The target was a DUF4255 domain-containing protein: MTPLQLLDALEAFVKQETKDILLPVRVDRKSGENKERAAEVYKMRLPNKTAQTERVPYLLLQYIKSTDTQEQGQDPESECAVRIVAATYSEDESEGAMCVLNLLTRIRVALLKDGVVGGQFVLKSPLEMIVYPDSTAPYYLGEMMTKWAMPIIESEVQQIWQ

The starting design was a 66-residue minibinder: SDDDYKVIEIEIDLSDIKDPKERKKRAKELKKEGKELKKENPEIVDVELMPISRFTRVMDIYIDKN

Backbone model:
């Protein structure tokens, strides 16, 4: 089982949990008119900017690292860290950061309730969430750091770490 | 509409500024520089500073094709 499979499972989970949260999108710069949509979910990096693409609001899933360990006399352990970056657009400064906080909180609650994505990737502690204090209007960002117990890769050698 | 614009995107790395207050101050300066760029260039319809990660900003420059 690979980090790519985790990213796909987490993408599906996050999309499902946030599809009902409609957020402002800036779509017409001449008129200043806004529309709403659910956050778009991206993996690893944002798409290149075009005139037709407004990337915010988004949820960006970033693979950070994998760690394979085995304590002597123990079963092997595999962990994968994935950061979830959230970005929202708001011209209302009194509510600006609350939109990104609400978006991340919905994901936080869902992760803590389920604890498993893709039927096999188990959420590990700690689960950490922050809204960036240096965000400036009209864009607000935050992140959640998630860690996952990965299914064990079976070795034909009984133990490979010493 | 969105097809009326050309967009130029410039990446700006702020990772050498460790203090969040100083990073925010630098971001505000960049927003002001964008407003000045717009004032001086009539073909520019908007300049936005958008964060894309903890320490990375992009400046998006929207240019009217007309």
């Amino acid at each position: 089982m690979t980090p790519l499979q985790l990213l796909d499972a987490l993408e599906a989970f996050v999309k499902q949990e946030t599809k009902d949260i409609l957020l402002p999108v800036r779509v017409d710069r001449k008129s200043g008119e806004n529309k709403e949509r659910a956050a778009e979910v991206y993996k690893m990096r944002l798409p290149n900017k075009t005139a037709q693409t407004e990337r915010v609001p988004y949820l960006l899933l970033q693979y950070i690292k994998s760690t394979d360990t085995q304590e002597q006399g123990q079963d092997p352990e595999s962990e994968c860290a994935v950061r979830i970056v959230a970005a929202t657009y708001s011209e209302d400064e009194s509510e600006g950061a609350m939109c990104v906080l609400n978006l991340l909180t919905r994901i936080r609650v869902a992760l803590l309730k389920d604890g498993v994505v893709g039927g096999q990737f188990v959420l590990k502690s700690p689960l950490e969430m922050i809204v960036y204090p240096d965000s400036t209007a009209p864009y607000y960002l935050g992140e959640m750091m998630t860690k996952w117990a990965m299914p064990i890769i079976e070795s034909e050698v009984q133990q490979i770490w010493q | 509409s969105d097809d009326d614009y050309k967009v130029i995107e410039i990446e700006i790395d702020l990772s050498d500024i460790k203090d969040p207050k100083e990073r925010k101050k630098r971001a505000k300066e960049l927003k002001k520089e964008g407003k000045e760029l717009k004032k001086e260039n009539p073909e520019i319809v908007d300049v936005e500073l958008m964060p894309i990660s903890r320490f990375t900003r992009v400046m998006d420059i929207y240019i009217d094709k007309n």

All structures and binding outcomes described here were computed predictions, and none was measured.

## Mutant 1

D46E with E48K was predicted to make the binder less potent than the starting design. The binder's Asp46 and Glu48 had each formed salt bridges with target Arg26 and Arg29, and Glu48 had also hydrogen-bonded to target Tyr139. The mutant could not be placed reliably, perhaps because this acidic pair had been disrupted.

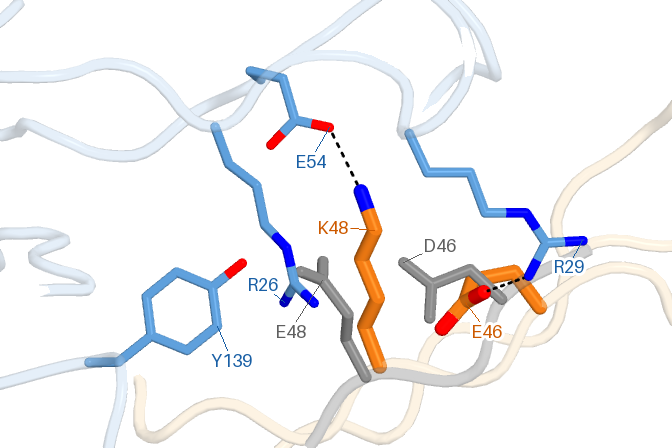
E48K and D46E are shown with old side chains in gray, new ones in orange, and target Arg26, Arg29, Glu54 and Tyr139 in blue. Each close-up shows one of several predicted models, with close polar atoms joined by dashes; the text counts only contacts that most of the models share.

## Mutant 2

The computed effect of D3M with Y62W was neutral, and neither edit was kept. Binder residue 3 only grazed target Gln52 in either form. The binder's Tyr62 had hydrogen-bonded to target Arg29 and Lys49, whereas tryptophan lay against Lys49 and Ala51. Its broad ring may have compensated for the lost bonds.

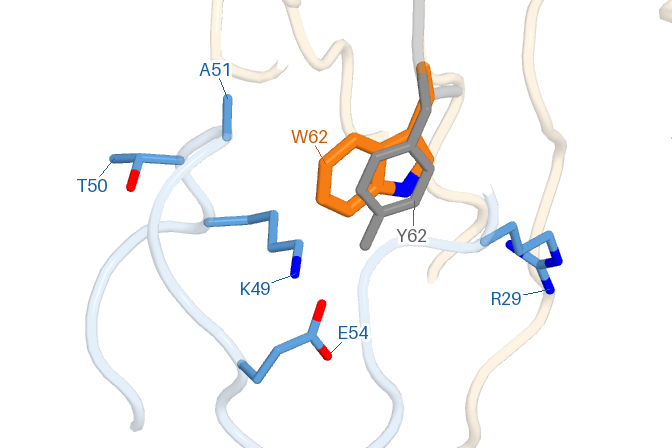
Y62W is shown with target Arg29, Lys49 and Ala51.

## Mutant 3

Predicted affinity was compromised by K31Q, L49Y and D60N. On the binder, Gln31 added a hydrogen bond to target Thr136 and Tyr49 stayed peripheral, but Asn60 lost the aspartate's salt bridge to target Arg55 and its contact with Lys49. Removing an acid from this basic patch was a plausible cause.

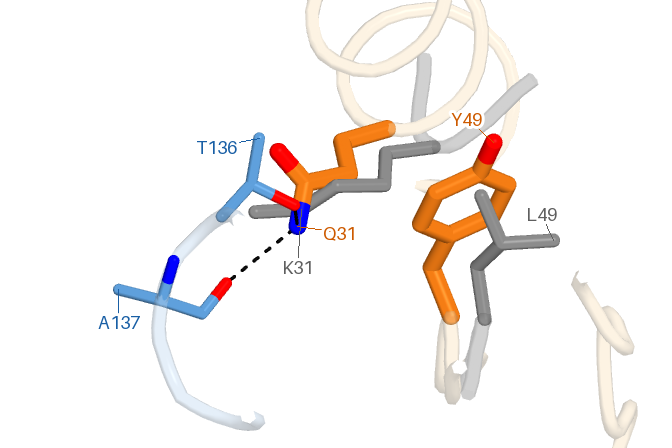
K31Q and L49Y are shown with target Thr136 and Ala137.

## Mutant 4

Y5Q, E48A and D60N together lowered modelled affinity sharply. The binder's Tyr5 had rested against target Arg29 and Lys30, while its Glu48 and Asp60 had paired with target arginines. No dependable complex emerged, possibly because all three binder strands lost contacting groups at once.

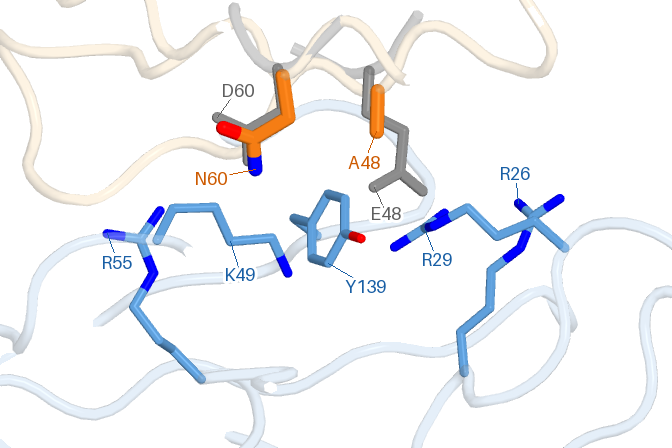
E48A and D60N are overlaid on the earlier pose beside target Arg26, Arg29 and Arg55.

## Mutant 5

The predicted change in binding for D4A, V7S and E48L was a large decrease. The binder gave up Asp4, which had paired with target Lys30, and Val7, which had touched target Lys49 and Ala51. Leucine could supply neither the charge nor the hydrogen bonding of binder Glu48, although the mutant's uncertain placement left the cause open.

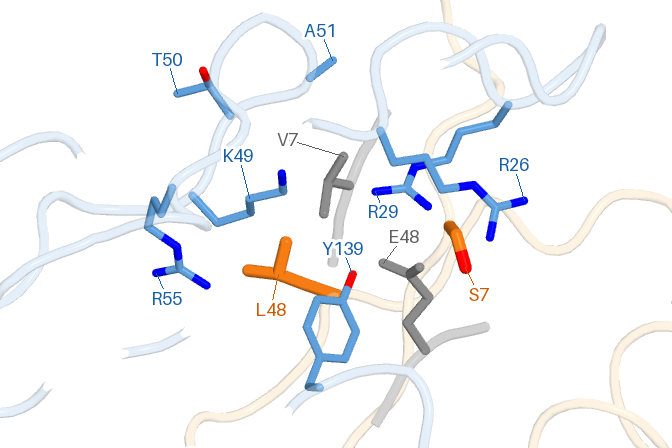
E48L and V7S are overlaid on the earlier pose beside target Arg26, Arg29, Lys49 and Ala51.

## Mutant 6

D2W, D60Q and D64W were expected to leave the binder less potent than the best design so far, still the starting one. Binder Trp2 spread across target Arg26, Val27 and Asp28, while Trp64 found no steady partner. The binder's Gln60 lost the salt bridge to target Arg55, and its Asp4 and Tyr5 let go of target Lys30. These losses may have outweighed the added packing.

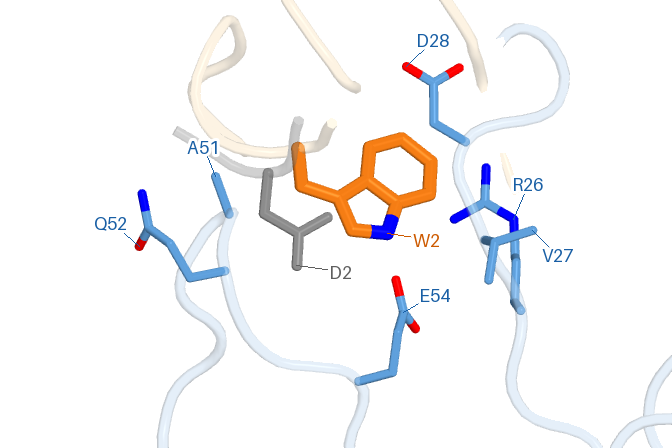
D2W is shown with target Arg26, Val27, Asp28 and Ala51.

## Mutant 7

V58A with Y62H was computed to be strongly unfavorable for binding. Both edits lay in the binder's third strand, where Val58 had only brushed target Arg55 but Tyr62 had engaged target Arg29 and Lys49. Histidine may have been too small a substitute, though no trustworthy structure was available to show it.

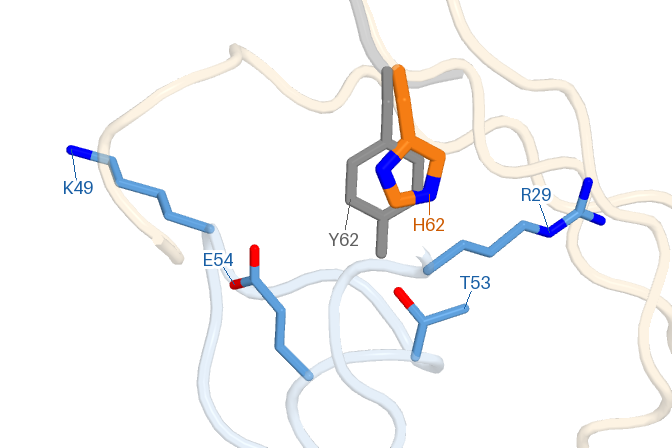
Y62H is shown with target Arg29, Lys49, Thr53 and Glu54.

## Mutant 8

Modelled affinity was severely compromised by D46N with L49Q. Asparagine kept the shape of binder Asp46 but lacked the charge that had attracted target Arg26 and Arg29. Binder Leu49 had scarcely met the target, so the lost charge seemed the likelier cause, but the binding mode was unresolved.

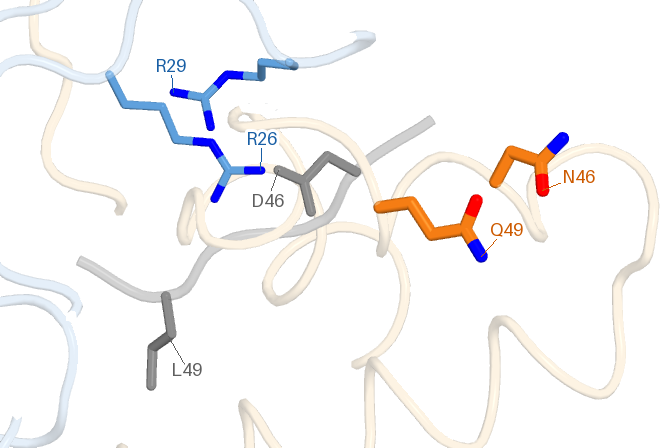
D46N and L49Q are overlaid on the earlier pose beside target Arg26 and Arg29.

## Mutant 9

E9F with Y62E greatly lowered predicted affinity. The first edit removed the binder acid paired with target Arg55 from the first strand, and the second removed the ring lying against target Arg29 and Lys49. No reliable arrangement was found, so a new acid near those basic residues apparently could not make up for the losses.

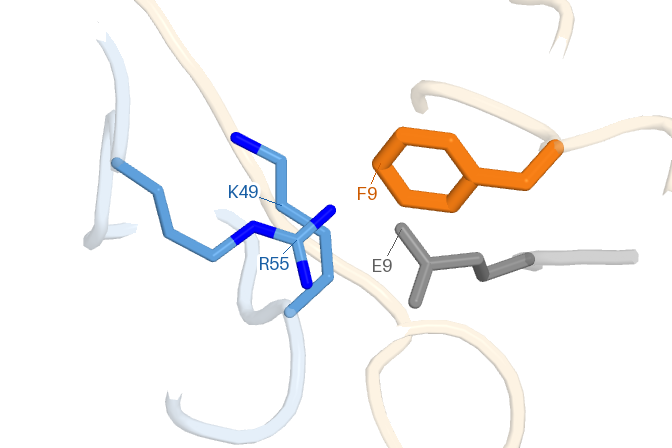
E9F is overlaid on the earlier pose beside target Lys49 and Arg55.

## Mutant 10

For Y5F, K24F and R54E, essentially no change in binding was predicted, and the edits were not kept. Binder Phe5 still touched target Lys30, Phe24 lay along target Asp134 to Thr136, and Glu54 still met target Tyr132. The binder shifted, bringing its Glu9 to the backbone of target Gln52. Packing may have mattered more than charge at the edited sites.

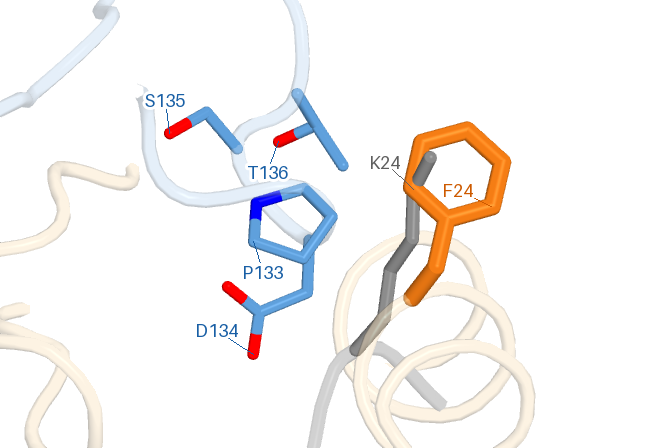
K24F is shown with target Asp134, Ser135 and Thr136.

## Mutant 11

P51R, R54E and D60H were predicted to make the binder far less potent. Binder Pro51 had sat against target Tyr139 and Leu141, a largely nonpolar surface probably ill suited to arginine, and D60H removed a partner of target Arg55. R54E had been tolerated in mutant 10, which cast suspicion on the other two edits, but the complex was too uncertain to inspect.

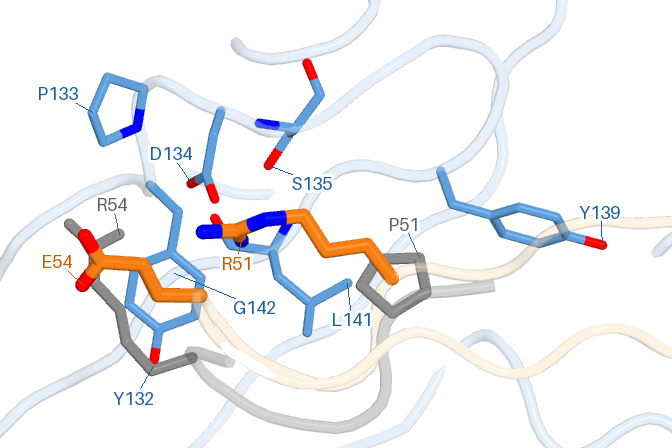
P51R and R54E are overlaid on the earlier pose beside target Tyr132, Tyr139 and Leu141.

## Mutant 12

The modelled effect of K31Q with L49W was neutral, so the starting design stayed in place. Binder Gln31 kept the hydrogen bond to the backbone of target Ala137 and added one to Thr136, while Trp49 hardly reached target Tyr139. Tolerance of this similar pair pointed to D60N as the likely liability in mutant 3.

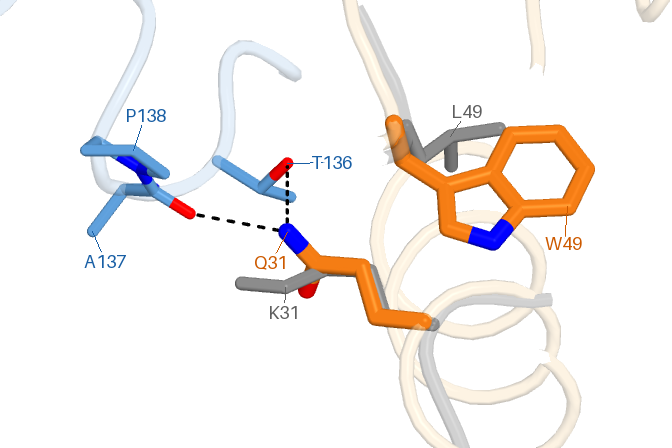
K31Q and L49W are shown with target Thr136, Ala137 and Pro138.

## Mutant 13

Expected affinity was compromised by E9K with E48D. Binder Lys9 now faced target Arg55 with a like charge. The shorter Asp48 of the binder held target Arg26 and Tyr139 but lost Arg29. The binder also shifted, shedding contacts made by its Tyr5 and Val7, so both repulsion and reduced reach may have contributed.

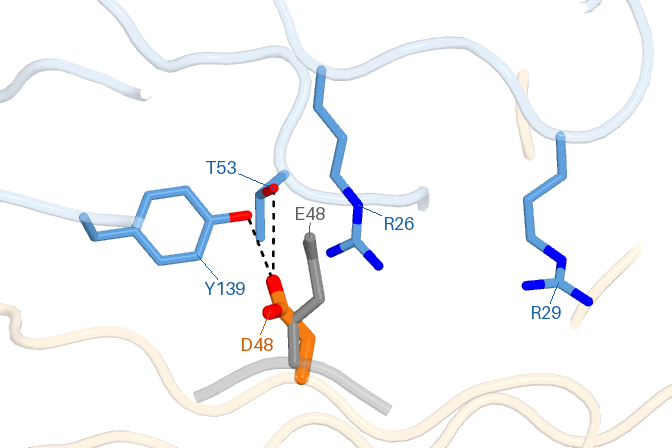
E48D is shown with target Arg26, Arg29 and Tyr139.

## Mutant 14

E9Q, M50V and Y62Q lowered computed affinity steeply. Binder Met50 had reached target Val56 and Tyr139, which a short, branched valine might not do. The binder also lost the charge of Glu9 and the ring of Tyr62, and without a credible complex no single edit could be blamed.

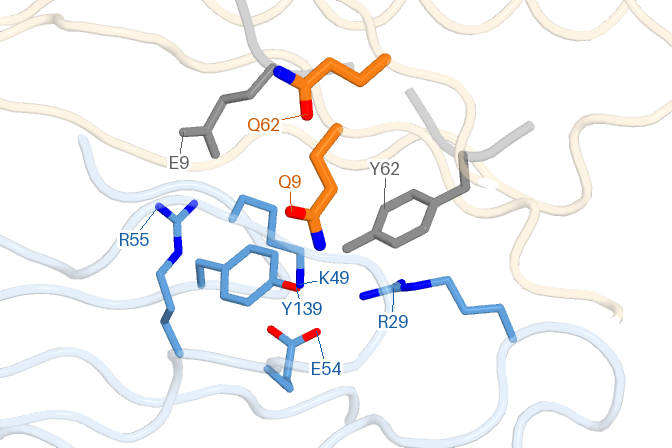
Y62Q and E9Q are overlaid on the earlier pose beside target Arg29, Lys49 and Arg55.

## Mutant 15

The predicted change for K31R with E48R was a decrease in binding. Binder Arg31 traded the backbone of target Ala137 for Thr136. Binder Arg48 gained a salt bridge to target Glu54 but sat close to target Arg26 and Arg29, and the binder's Asp46 lost its bridge to Arg26. The new ion pair apparently could not replace the glutamate's network.

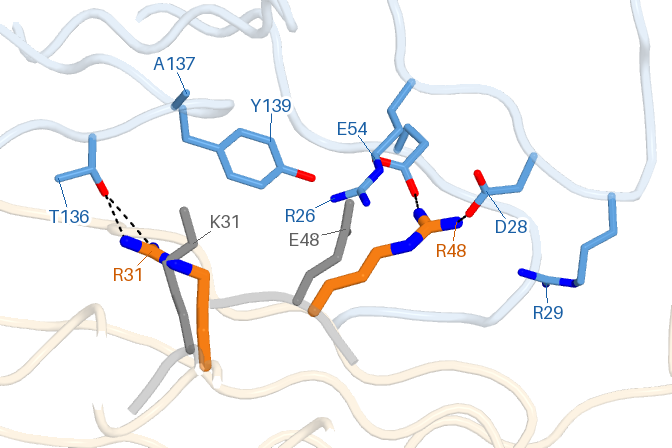
E48R and K31R are shown with target Arg26, Arg29, Glu54 and Thr136.

## Mutant 16

D2S with K24I was predicted to make the binder more potent, and this mutant became the best design so far. Binder Ser2 gave up the aspartate's contacts with target Ala51 and Gln52, while Ile24 touched target Asp134 and Thr136 as lysine had. The binder's Glu9 left target Arg55 to hydrogen-bond with the backbone of Gln52. Its Glu48 lost the bridge to target Arg29 but escaped the like charge of target Glu54. These mixed changes did not clearly explain the gain.

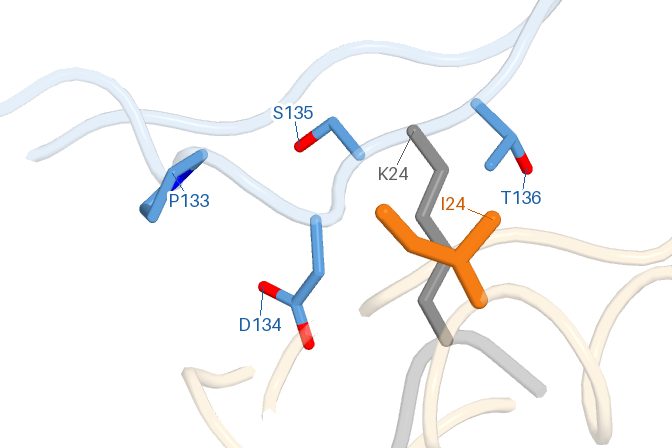
K24I is shown with target Asp134, Ser135 and Thr136.

## Mutant 17

I24K, K28E and P51L were computed to be strongly favorable for binding, and were carried forward along with D2S. The binder's restored Lys24 touched target Asp134, and its Glu28 only skimmed target Thr136. Where proline had met target Tyr139 and Leu141, binder Leu51 lay against Tyr132, Asp134 and Leu141.

Nearby, binder Met50 reached target Tyr58, binder Glu48 regained its hydrogen bond to target Tyr139, and binder Arg57 again paired with target Asp134. Leucine may have filled the nonpolar patch better and settled the strand, though no mutant tested it alone.

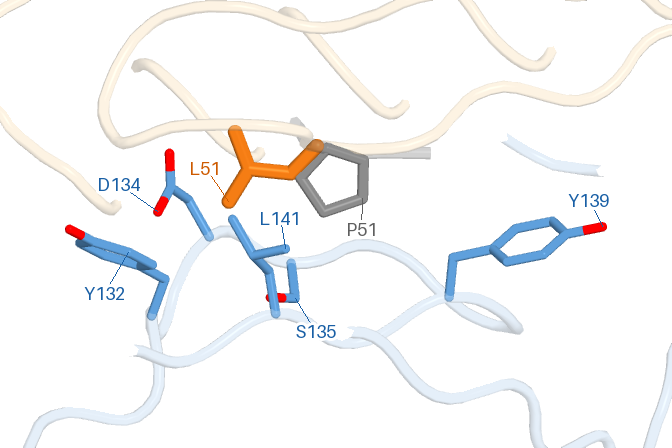
P51L is shown with target Tyr132, Asp134, Tyr139 and Leu141.

## Mutant 18

Predicted affinity was severely compromised by S2D, E9Q and Y62F relative to the best design so far. Binder Asp2 brought a like charge near target Glu54, and Gln9 bonded to the backbone of target Thr50 instead of Gln52. The binder's Tyr62 had by now been hydrogen-bonded to target Thr53, whereas phenylalanine, lacking the hydroxyl, lay against target Arg29 and Ala51. Binder Asp60 also lost its hold on Thr53, suggesting that these polar contacts supported one another.

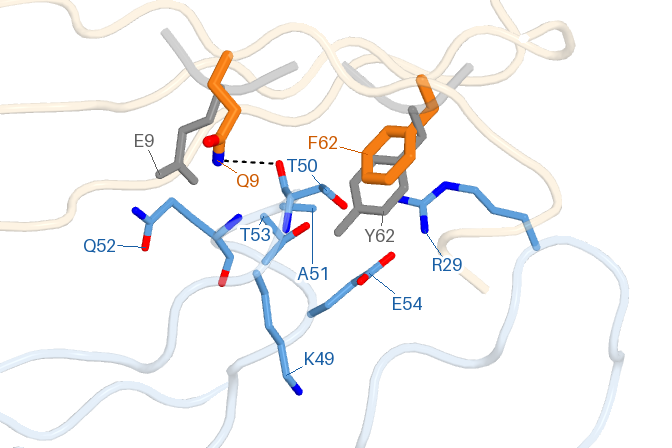
Y62F and E9Q are shown with target Arg29, Thr50, Ala51, Gln52 and Thr53.

## What the predictions favored

The best design overall was mutant 17, which differed from the start by D2S, K28E and P51L and was predicted to bind far better: SSDDYKVIEIEIDLSDIKDPKERKKRAEELKKEGKELKKENPEIVDVELMLISRFTRVMDIYIDKN

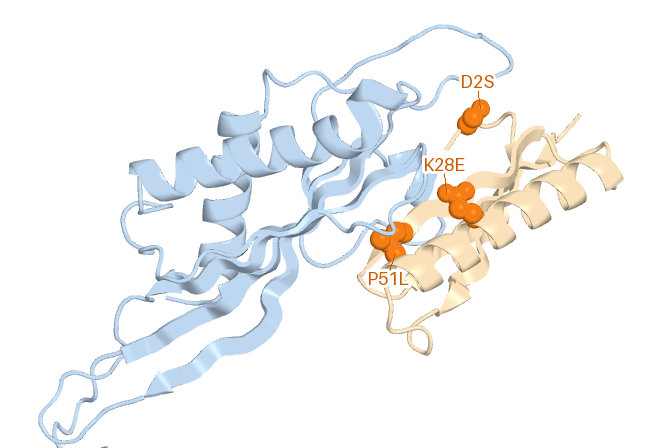
The final complex is shown with the target in pale blue, the binder in pale orange and the side chains that differ from the start as orange spheres.

The predictions favored a binder whose second strand combined acidic and nonpolar side chains. Its Asp46 paired with target Arg26 and Arg29, and its Glu48 hydrogen-bonded to target Tyr139. The hydrophobic Met50 and Leu51 of the same strand covered target Val56, Tyr58, Tyr132, Tyr139 and Leu141.

On the neighboring strands, they favored binder Glu9 and Asp60 as hydrogen-bond partners for target Gln52 and Thr53, and a large aromatic residue capable of hydrogen bonding at binder position 62, where only tryptophan appeared to be tolerated in place of tyrosine. The binder's Arg23 and Arg57 complemented target Asp134, though neither was varied. Binder positions 3, 24, 31, 49 and 54 accepted at least some change.

Because edits always came in groups, the features to avoid were inferred rather than isolated. The predictions argued against neutralizing or reversing the binder's acids at positions 9, 46, 48 and 60, shortening its Met50, placing a positive charge at position 51, shrinking residue 62, or returning an acid to position 2 near target Glu54.